Researcher: The target is azurin, a bacterial copper protein: MSLRLIATTVALIGASFTAQASECEVSIDASDQMKFSTDTLSVPASCKEVTLTLNHTGSMPAQSMGHNVVITDTASVQAVGIDGMSAGLDNNYVKPGDDRVYAFTRIIGGGESASVTFSTEKMQAGGDYSFICSFPGHWAIMKGKFEFK

The starting design is a 73-residue minibinder: GEETDVEYYQRKIRKSKHLIRGNKRILRMSKALKAAYPRPKKVFEKLIRAIKKQIRELKRDLREYKRLLREAQ

Backbone model:
């Protein structure tokens, strides 16, 4: 009686994706107090894509305390916000086709989360970028620096 | 063509006026939200103060661009 032991060798190839994705992923909270959890978001300029997640930690509805995150040139913040107000909630308070905007999440209400994955192709290392909430008026206090370095 | 100094200041004046009008609309909306949502009253008061500050800064910019336009003419 010959016992044939079949040893199956499973080669683990490319199991390192999870570690690489984390440096190009950022998250931020926003609250019923009209406050982001940080004033700085930072990713390395080597990131070709960024995934940004927003969590609304409050309970108020999107129509009265909605939040998003909009990545834009710092010089454009007020114009992006004002033109976004005219675009309305159905357009997530972002003007459709606004070339000043690199990425945005949808508007969410309390208890919700939203993510966006966007290309950094149009961004330059060390550029002057901001993240804001574009719900009407929120960018007056809900803004910070988006570092791409 | 290149934009002249006169054309540049005229454009900046138009932009400042547009932003002031937009912020005044947001101020009215913010006051209405304050009246409708008394529990987070202090949050809307903070927002109203910040919008008023932005309007003051934009009005200061507008006055400066008007001055610069007069000097360029």
């Amino acid at each position: 009686m010959s016992l044939r032991l079949i040893a199956t060798t499973v080669a683990l190839i490319g199991a390192s994706f999870t570690a690489q994705a984390s440096e190009c992923e950022v998250s931020i909270d926003a609250s019923d107090q009209m406050k982001f959890s940080t004033d700085t978001l930072s990713v390395p300029a080597s990131c070709k894509e960024v995934t940004l997640t927003l969590n609304h930690t409050g309970s108020m509805p999107a129509q009265s305390m909605g939040h998003n995150v909009v990545i834009t040139d710092t010089a454009s913040v007020q114009a992006v916000g004002i033109d976004g107000m005219s675009a309305g909630l159905d357009n997530n308070y972002v003007k459709p086709g606004d070339d000043r905007v690199y990425a945005f999440t949808r508007i969410i209400g309390g208890g919700e989360s939203a993510s966006v994955t966007f290309s950094t192709e149009k961004m330059q290392a060390g550029g002057d970028y901001s993240f804001i909430c574009s719900f009407p008026g929120h960018w007056a206090i809900m803004k910070g620096k988006f570092e791409f370095k | 063509g290149e934009e002249t100094d006169v054309e540049y200041y005229q454009r900046k004046i138009r932009k400042s006026k547009h932003l002031i009008r937009g912020n005044k609309r947001i101020l009215r909306m913010s006051k209405a939200l304050k009246a409708a949502y008394p529990r987070p009253k202090k949050v809307f008061e903070k927002l109203i103060r910040a919008i008023k500050k932005q309007i003051r800064e934009l009005k200061r910019d507008l006055r400066e661009y008007k001055r610069l336009l007069r000097e360029a003419q």

Where do they meet?

Modeller: The structures and binding outcomes here are all computed, not measured. The binder lays two helices and their connecting loop across a largely hydrophobic patch formed by azurin's Met34, Met60, Met65 and Phe135 through Ile141. Its first helix also reaches a helical stretch of the target carrying Gln78, Ile82, Asp83 and Met85.

Researcher: Each mutant is built on the best binder so far, the incumbent, and compared with it. What does Phe44→Tyr do to the starting design?

Modeller: Predicted affinity increases greatly, making this the incumbent. The ring, on the binder's second helix, still rests against azurin's Met34 and Met65, while the added hydroxyl hydrogen-bonds to the target backbone at Ser64. The gain probably comes from adding a polar anchor without sacrificing hydrophobic contact.

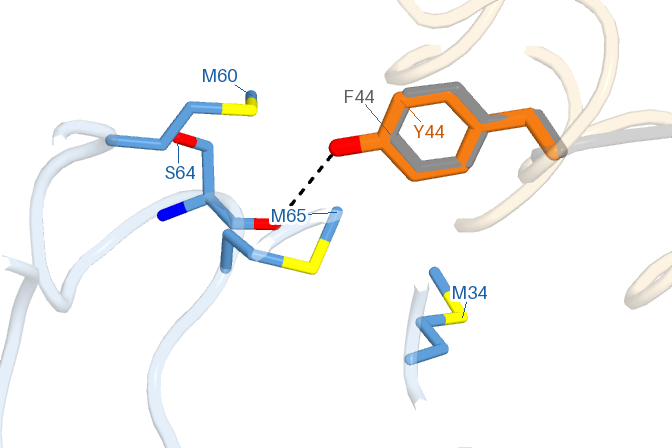
Phe44→Tyr near azurin's Met34, Ser64 and Met65, with the old side chain gray, the new one orange and target residues blue. Throughout, dashed lines are the polar contacts of just the one model drawn; only those that persist from model to model count as bonds in the text.

Researcher: And Leu47→Ala, a turn further along?

Modeller: Predicted binding is much weaker, so leucine stays. It fits among azurin's Met34, Gly137, His138 and Ile141, a surface alanine only grazes. The binder's Tyr44 also loses its hydrogen bond, suggesting that leucine helps seat the helix.

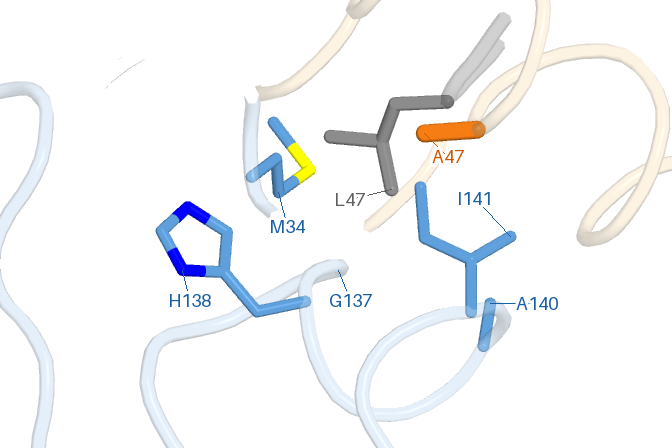
Leu47→Ala among azurin's Met34, Gly137, His138 and Ile141.

Researcher: What about Leu19→His, in the first helix?

Modeller: Predicted affinity is about the same, and the incumbent stands. Histidine keeps leucine's contacts with azurin's Gln78 and Ala79 but not Ile82, and the binder's His18 loses its hydrogen bond to the target's Asp83. Those losses appear tolerable.

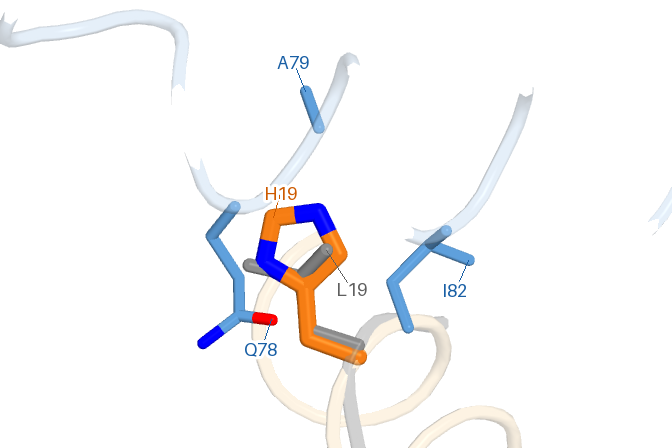
Leu19→His beside azurin's Gln78, Ala79 and Ile82.

Researcher: How does Lys46→Arg fare?

Modeller: Predicted binding is essentially unchanged, so lysine remains. This second-helix position stays positively charged and trades contact with azurin's Ile141 for a hydrogen bond to its Gln33 backbone, apparently an even exchange.

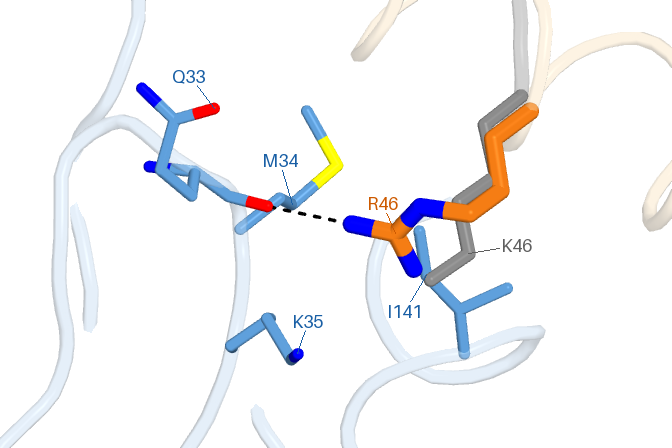
Lys46→Arg near azurin's Gln33 and Ile141.

Researcher: And Gln54→Phe, further along that helix?

Modeller: Predicted affinity decreases sharply, and the edit is dropped. Glutamine hydrogen-bonds to azurin's Gln78 and touches its Ala140. Phenylalanine lies against the target's Trp139 and Ala140 but cannot make that bond. The binder's Tyr44 also loses its hydrogen bond and Leu47 some packing, so the cost may extend along the helix.

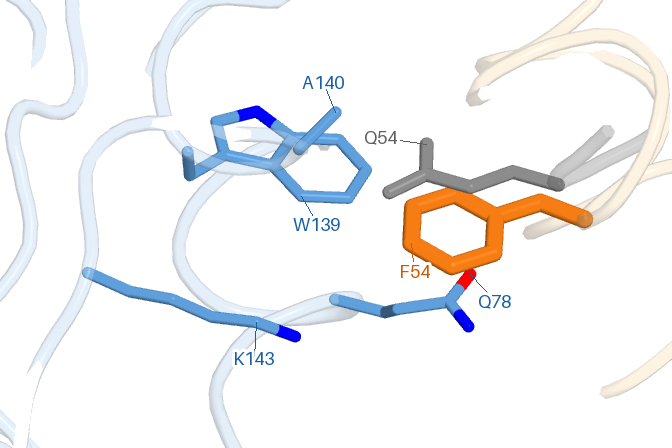
Gln54→Phe beside azurin's Gln78, Trp139 and Ala140.

Researcher: What happens with Ile26→Ala, in the first helix?

Modeller: Predicted binding is stronger, and this mutant becomes the incumbent. Isoleucine touches azurin's Met85, Pro136, Gly137 and Trp139, whereas alanine reaches only Met85. However, the binder's Arg25 gains a hydrogen bond to the target's Ser86, and its Met29 shifts from azurin's Phe135 to Met85 as its Leu33 picks up Phe135. A smaller side chain may let the helix settle more comfortably.

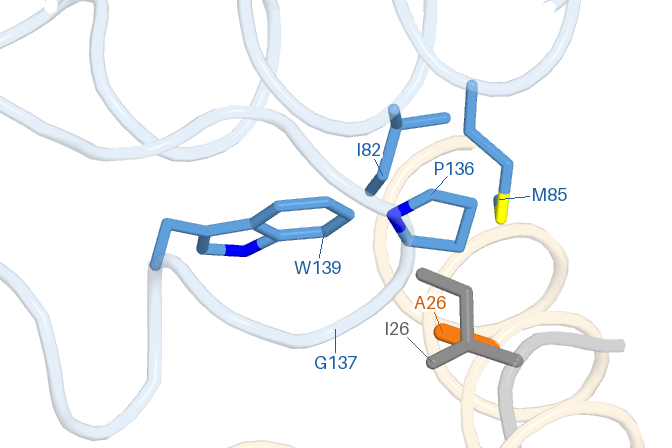
Ile26→Ala facing azurin's Met85, Pro136, Gly137 and Trp139.

Researcher: What about Leu19→Met/Leu47→Tyr?

Modeller: Predicted affinity decreases greatly, so neither edit is kept. The leucines normally meet separate patches, around azurin's Ile82 and Met34 respectively. This mutant cannot be placed reliably on the target, so contacts cannot explain the loss or assign it to either edit.

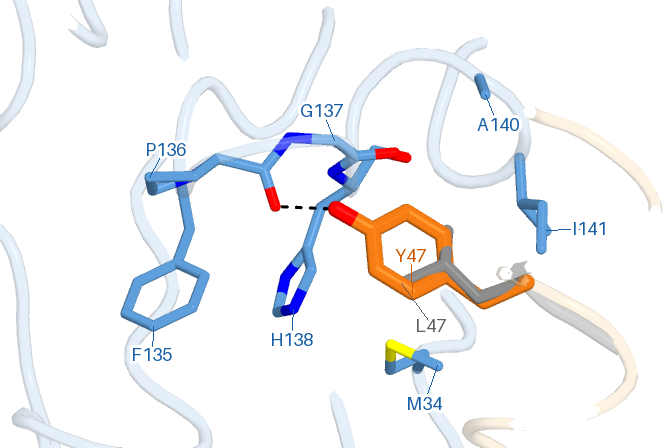
The Leu47→Tyr edit of the pair, with azurin's Met34, His138 and Ile141.

Researcher: And Leu19→His/Ala26→Leu?

Modeller: Predicted binding is far weaker, and the incumbent holds. Leu26 reaches beyond azurin's Met85 to Ile82, Pro136, Gly137 and Trp139, while binder position 19 loses the target's Ile82 and His18 its bond to the target's Asp83. Since Leu19→His alone is neutral in an earlier background, bulk at 26 is the likelier cause. Touching more of the target need not mean fitting it better.

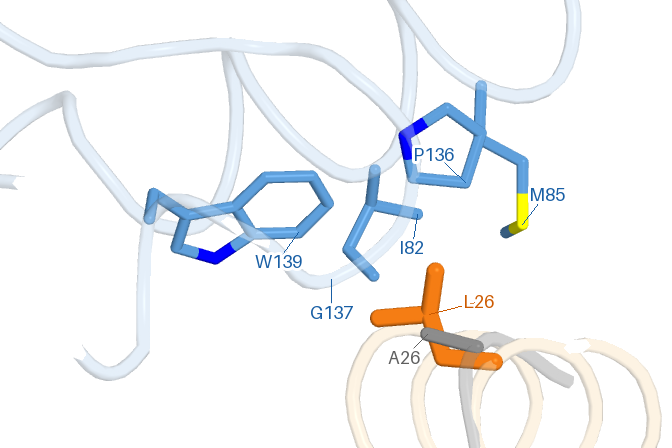
The Ala26→Leu edit of the pair, with azurin's Ile82, Met85, Pro136 and Trp139.

Researcher: What does Pro40→Tyr/Leu58→Asn do?

Modeller: Predicted affinity increases, and both edits enter the incumbent. In the binder's loop, Tyr40 keeps proline's contact with azurin's Met60 and adds packing and a hydrogen bond with its Asp32. On the second helix, where Leu58 has no steady partner, Asn58 takes over from Gln54 in hydrogen-bonding to the target's Gln78. Both supply polar groups to polar partners, and neither can be credited alone.

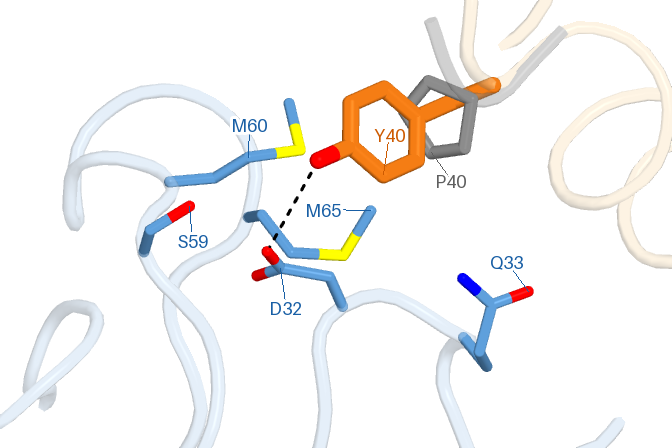
The Pro40→Tyr edit of the pair, with azurin's Asp32 and Met60.

Researcher: How about Gln54→Tyr on that background?

Modeller: Predicted binding is about level, so glutamine stays. Tyrosine retains contact with azurin's Gln78 and Ala140, adds its Trp139 and hydrogen-bonds to its Lys143. The contrast with phenylalanine could reflect the hydroxyl, or the binder's Asn58 now supplying the bond to Gln78.

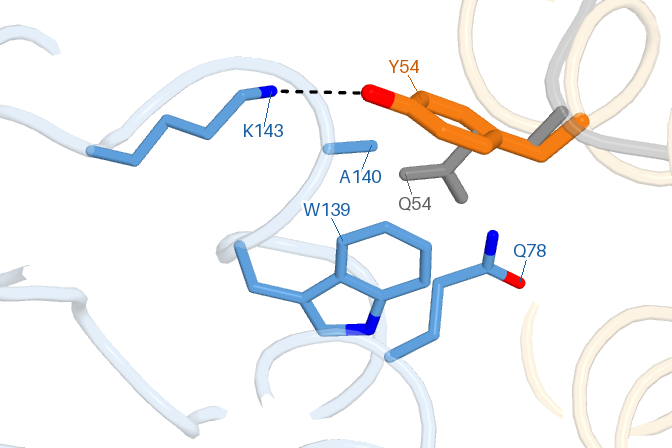
Gln54→Tyr near azurin's Gln78, Trp139, Ala140 and Lys143.

Researcher: And Tyr37→Ala, in the loop?

Modeller: Predicted affinity hardly moves, and the edit is not carried forward. Tyrosine lies against azurin's Met60 and hydrogen-bonds to its Ser64, while alanine merely brushes Met60. The ring's contacts seem dispensable.

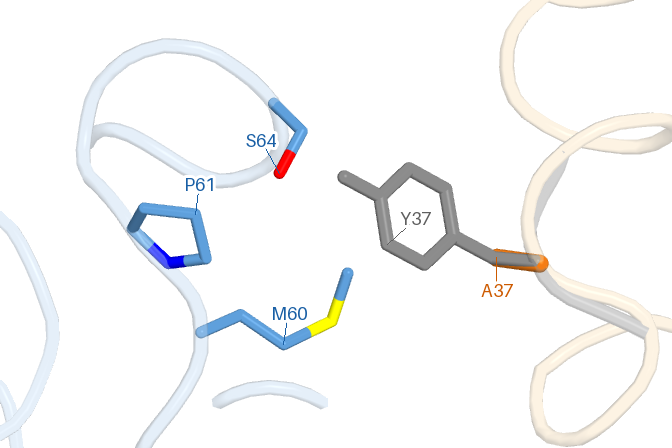
Tyr37→Ala beside azurin's Met60, Pro61 and Ser64.

Researcher: What about Tyr37→Leu?

Modeller: Predicted binding is again unchanged, leaving the incumbent in place. Leucine keeps a hydrophobic contact with azurin's Met60 but gives up Ser64. The binder's Tyr40 also loses its bond to the target's Asp32, without evident cost.

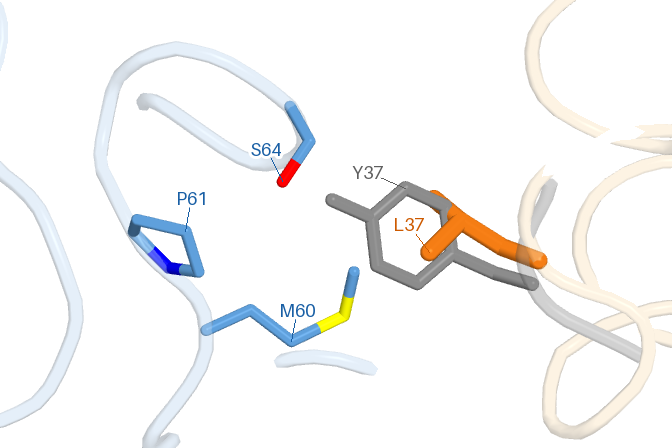
Tyr37→Leu beside azurin's Met60, Pro61 and Ser64.

Researcher: And His18→Tyr/Tyr37→His?

Modeller: Predicted affinity stays similar, and neither is adopted. On the first helix, Tyr18 preserves histidine's contact with azurin's Ile82 and hydrogen bond to its Asp83. His37 still touches the target's Met60 and Ser64, though without the hydrogen bond. Each polar ring seems an adequate substitute for the other.

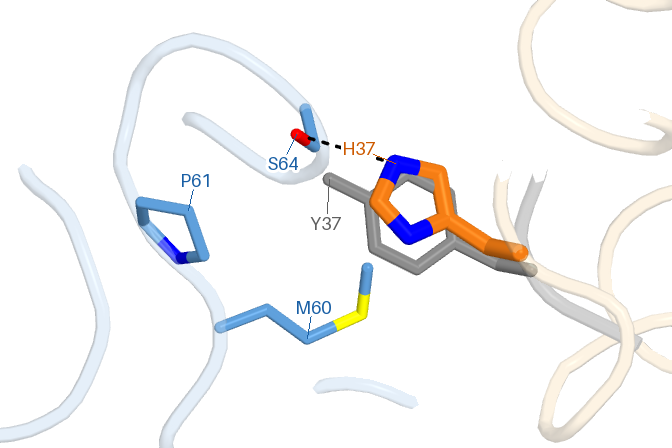
The Tyr37→His edit of the pair, with azurin's Met60 and Ser64.

Researcher: What comes of Ala36→Asn/Gln54→Glu?

Modeller: There is no appreciable change in predicted binding, so the incumbent remains. Position 36, at the end of the first helix, has no lasting target contact with either side chain. Glu54 keeps glutamine's contacts with azurin's Gln78 and Ala140 and adds a hydrogen bond to its Trp139.

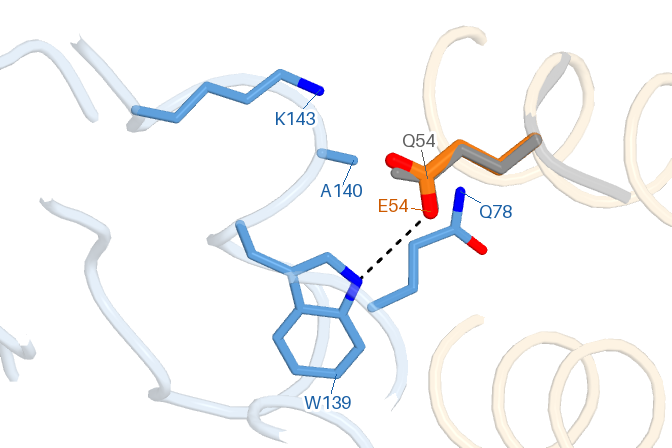
The Gln54→Glu edit of the pair, with azurin's Gln78, Trp139 and Ala140.

Researcher: How does Gly22→Met fare?

Modeller: Predicted binding is weaker, so glycine stays. This first-helix glycine only skims azurin's Ile82 and Met85. Methionine engages both, but the binder's His18 loses the target's Ile82 and Asp83, and its Leu19 loses the target's Ala79. The added bulk plausibly props this end of the helix away.

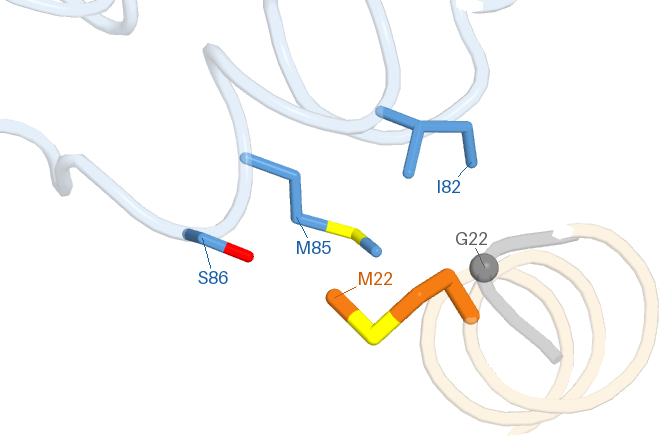
Gly22→Met facing azurin's Ile82, Met85 and Ser86.

Researcher: And Arg25→Lys, a turn along?

Modeller: Predicted affinity holds steady, and arginine is retained. Lysine also lays a long side chain against azurin's Met85, but lacks the hydrogen bond to its Ser86, which therefore seems to contribute little.

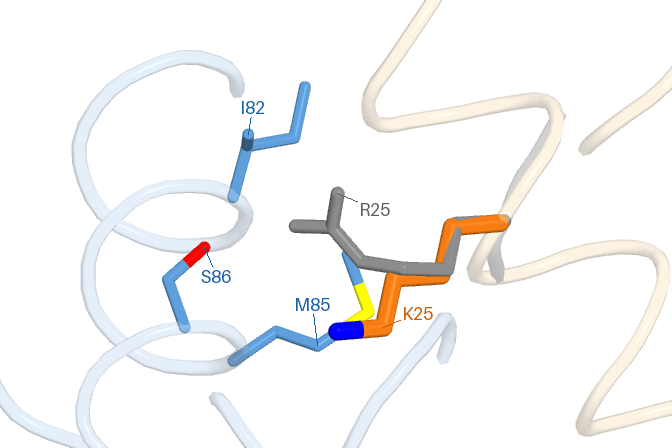
Arg25→Lys near azurin's Met85 and Ser86.

Researcher: What about Gln54→Glu alone?

Modeller: Predicted binding is much the same, so the edit is left out. As in the paired mutant, contacts with azurin's Gln78 and Ala140 persist and a bond to its Trp139 appears. The cost of stripping water from a charged group may offset that bond.

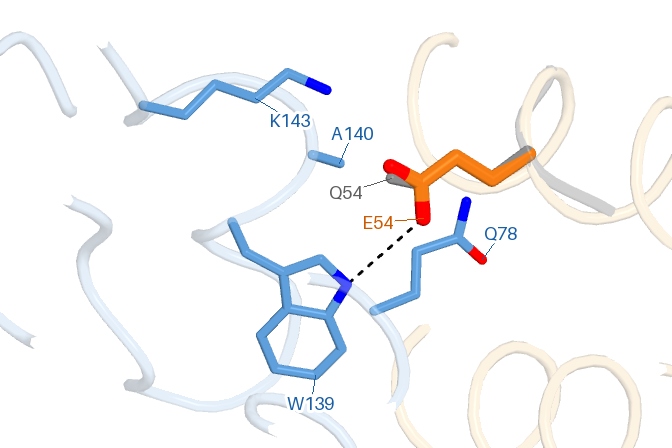
Gln54→Glu beside azurin's Gln78, Trp139 and Ala140.

Researcher: And Leu47→Tyr alone?

Modeller: Predicted affinity decreases, and leucine stays. Tyrosine keeps contact with azurin's Met34, His138 and Ile141, adding Gly137 and a hydrogen bond to the Pro136 backbone, but the binder's Leu33 loses the target's Phe135. With alanine also unfavorable, this spot appears to suit leucine's intermediate size and nonpolar character.

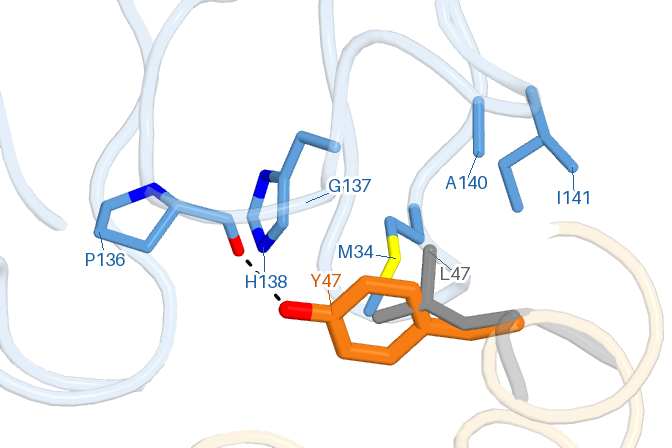
Leu47→Tyr among azurin's Met34, Pro136, His138 and Ile141.

Researcher: Which design ranks best overall?

Modeller: The one carrying Ile26→Ala/Pro40→Tyr/Phe44→Tyr/Leu58→Asn, whose predicted binding is far stronger than the starting design's. Its sequence is: GEETDVEYYQRKIRKSKHLIRGNKRALRMSKALKAAYPRYKKVYEKLIRAIKKQIRENKRDLREYKRLLREAQ

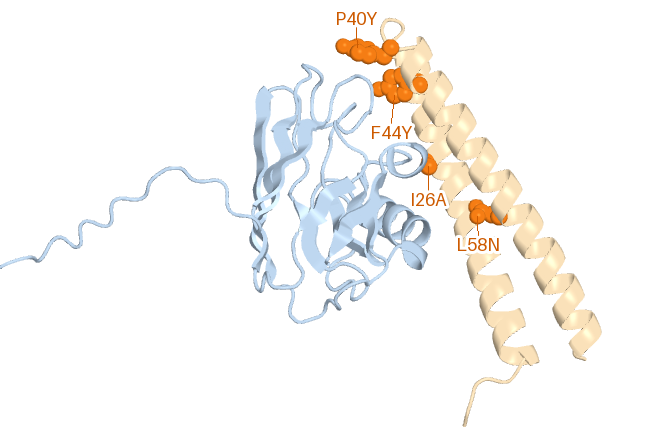
The final complex, with azurin pale blue, the binder pale orange and side chains that differ from the start as orange spheres.

Researcher: What does this target want from a binder?

Modeller: The predictions favor an interface anchored by the binder's second helix. Tyr44 covers azurin's Met34 and Met65 while bonding to its Ser64 backbone, and Leu47 fits between its Met34, His138 and Ile141. On the first helix, they favor small residues, Gly22 and Ala26, opposite the target's Ile82 and Met85. They also favor Tyr40 and Asn58 as a pair, offering hydrogen bonds to azurin's Asp32 and Gln78.

Binder position 37 tolerates varied side chains, and 18, 25 and 46 accept related ones. Position 54 accepts glutamine, glutamate or tyrosine when Asn58 is present. The predictions argue against bulk at 22 or 26, alanine or tyrosine at 47, and phenylalanine at 54 where it displaces a bond to azurin's Gln78. An added contact is best judged alongside what the rest of the interface gives up for it.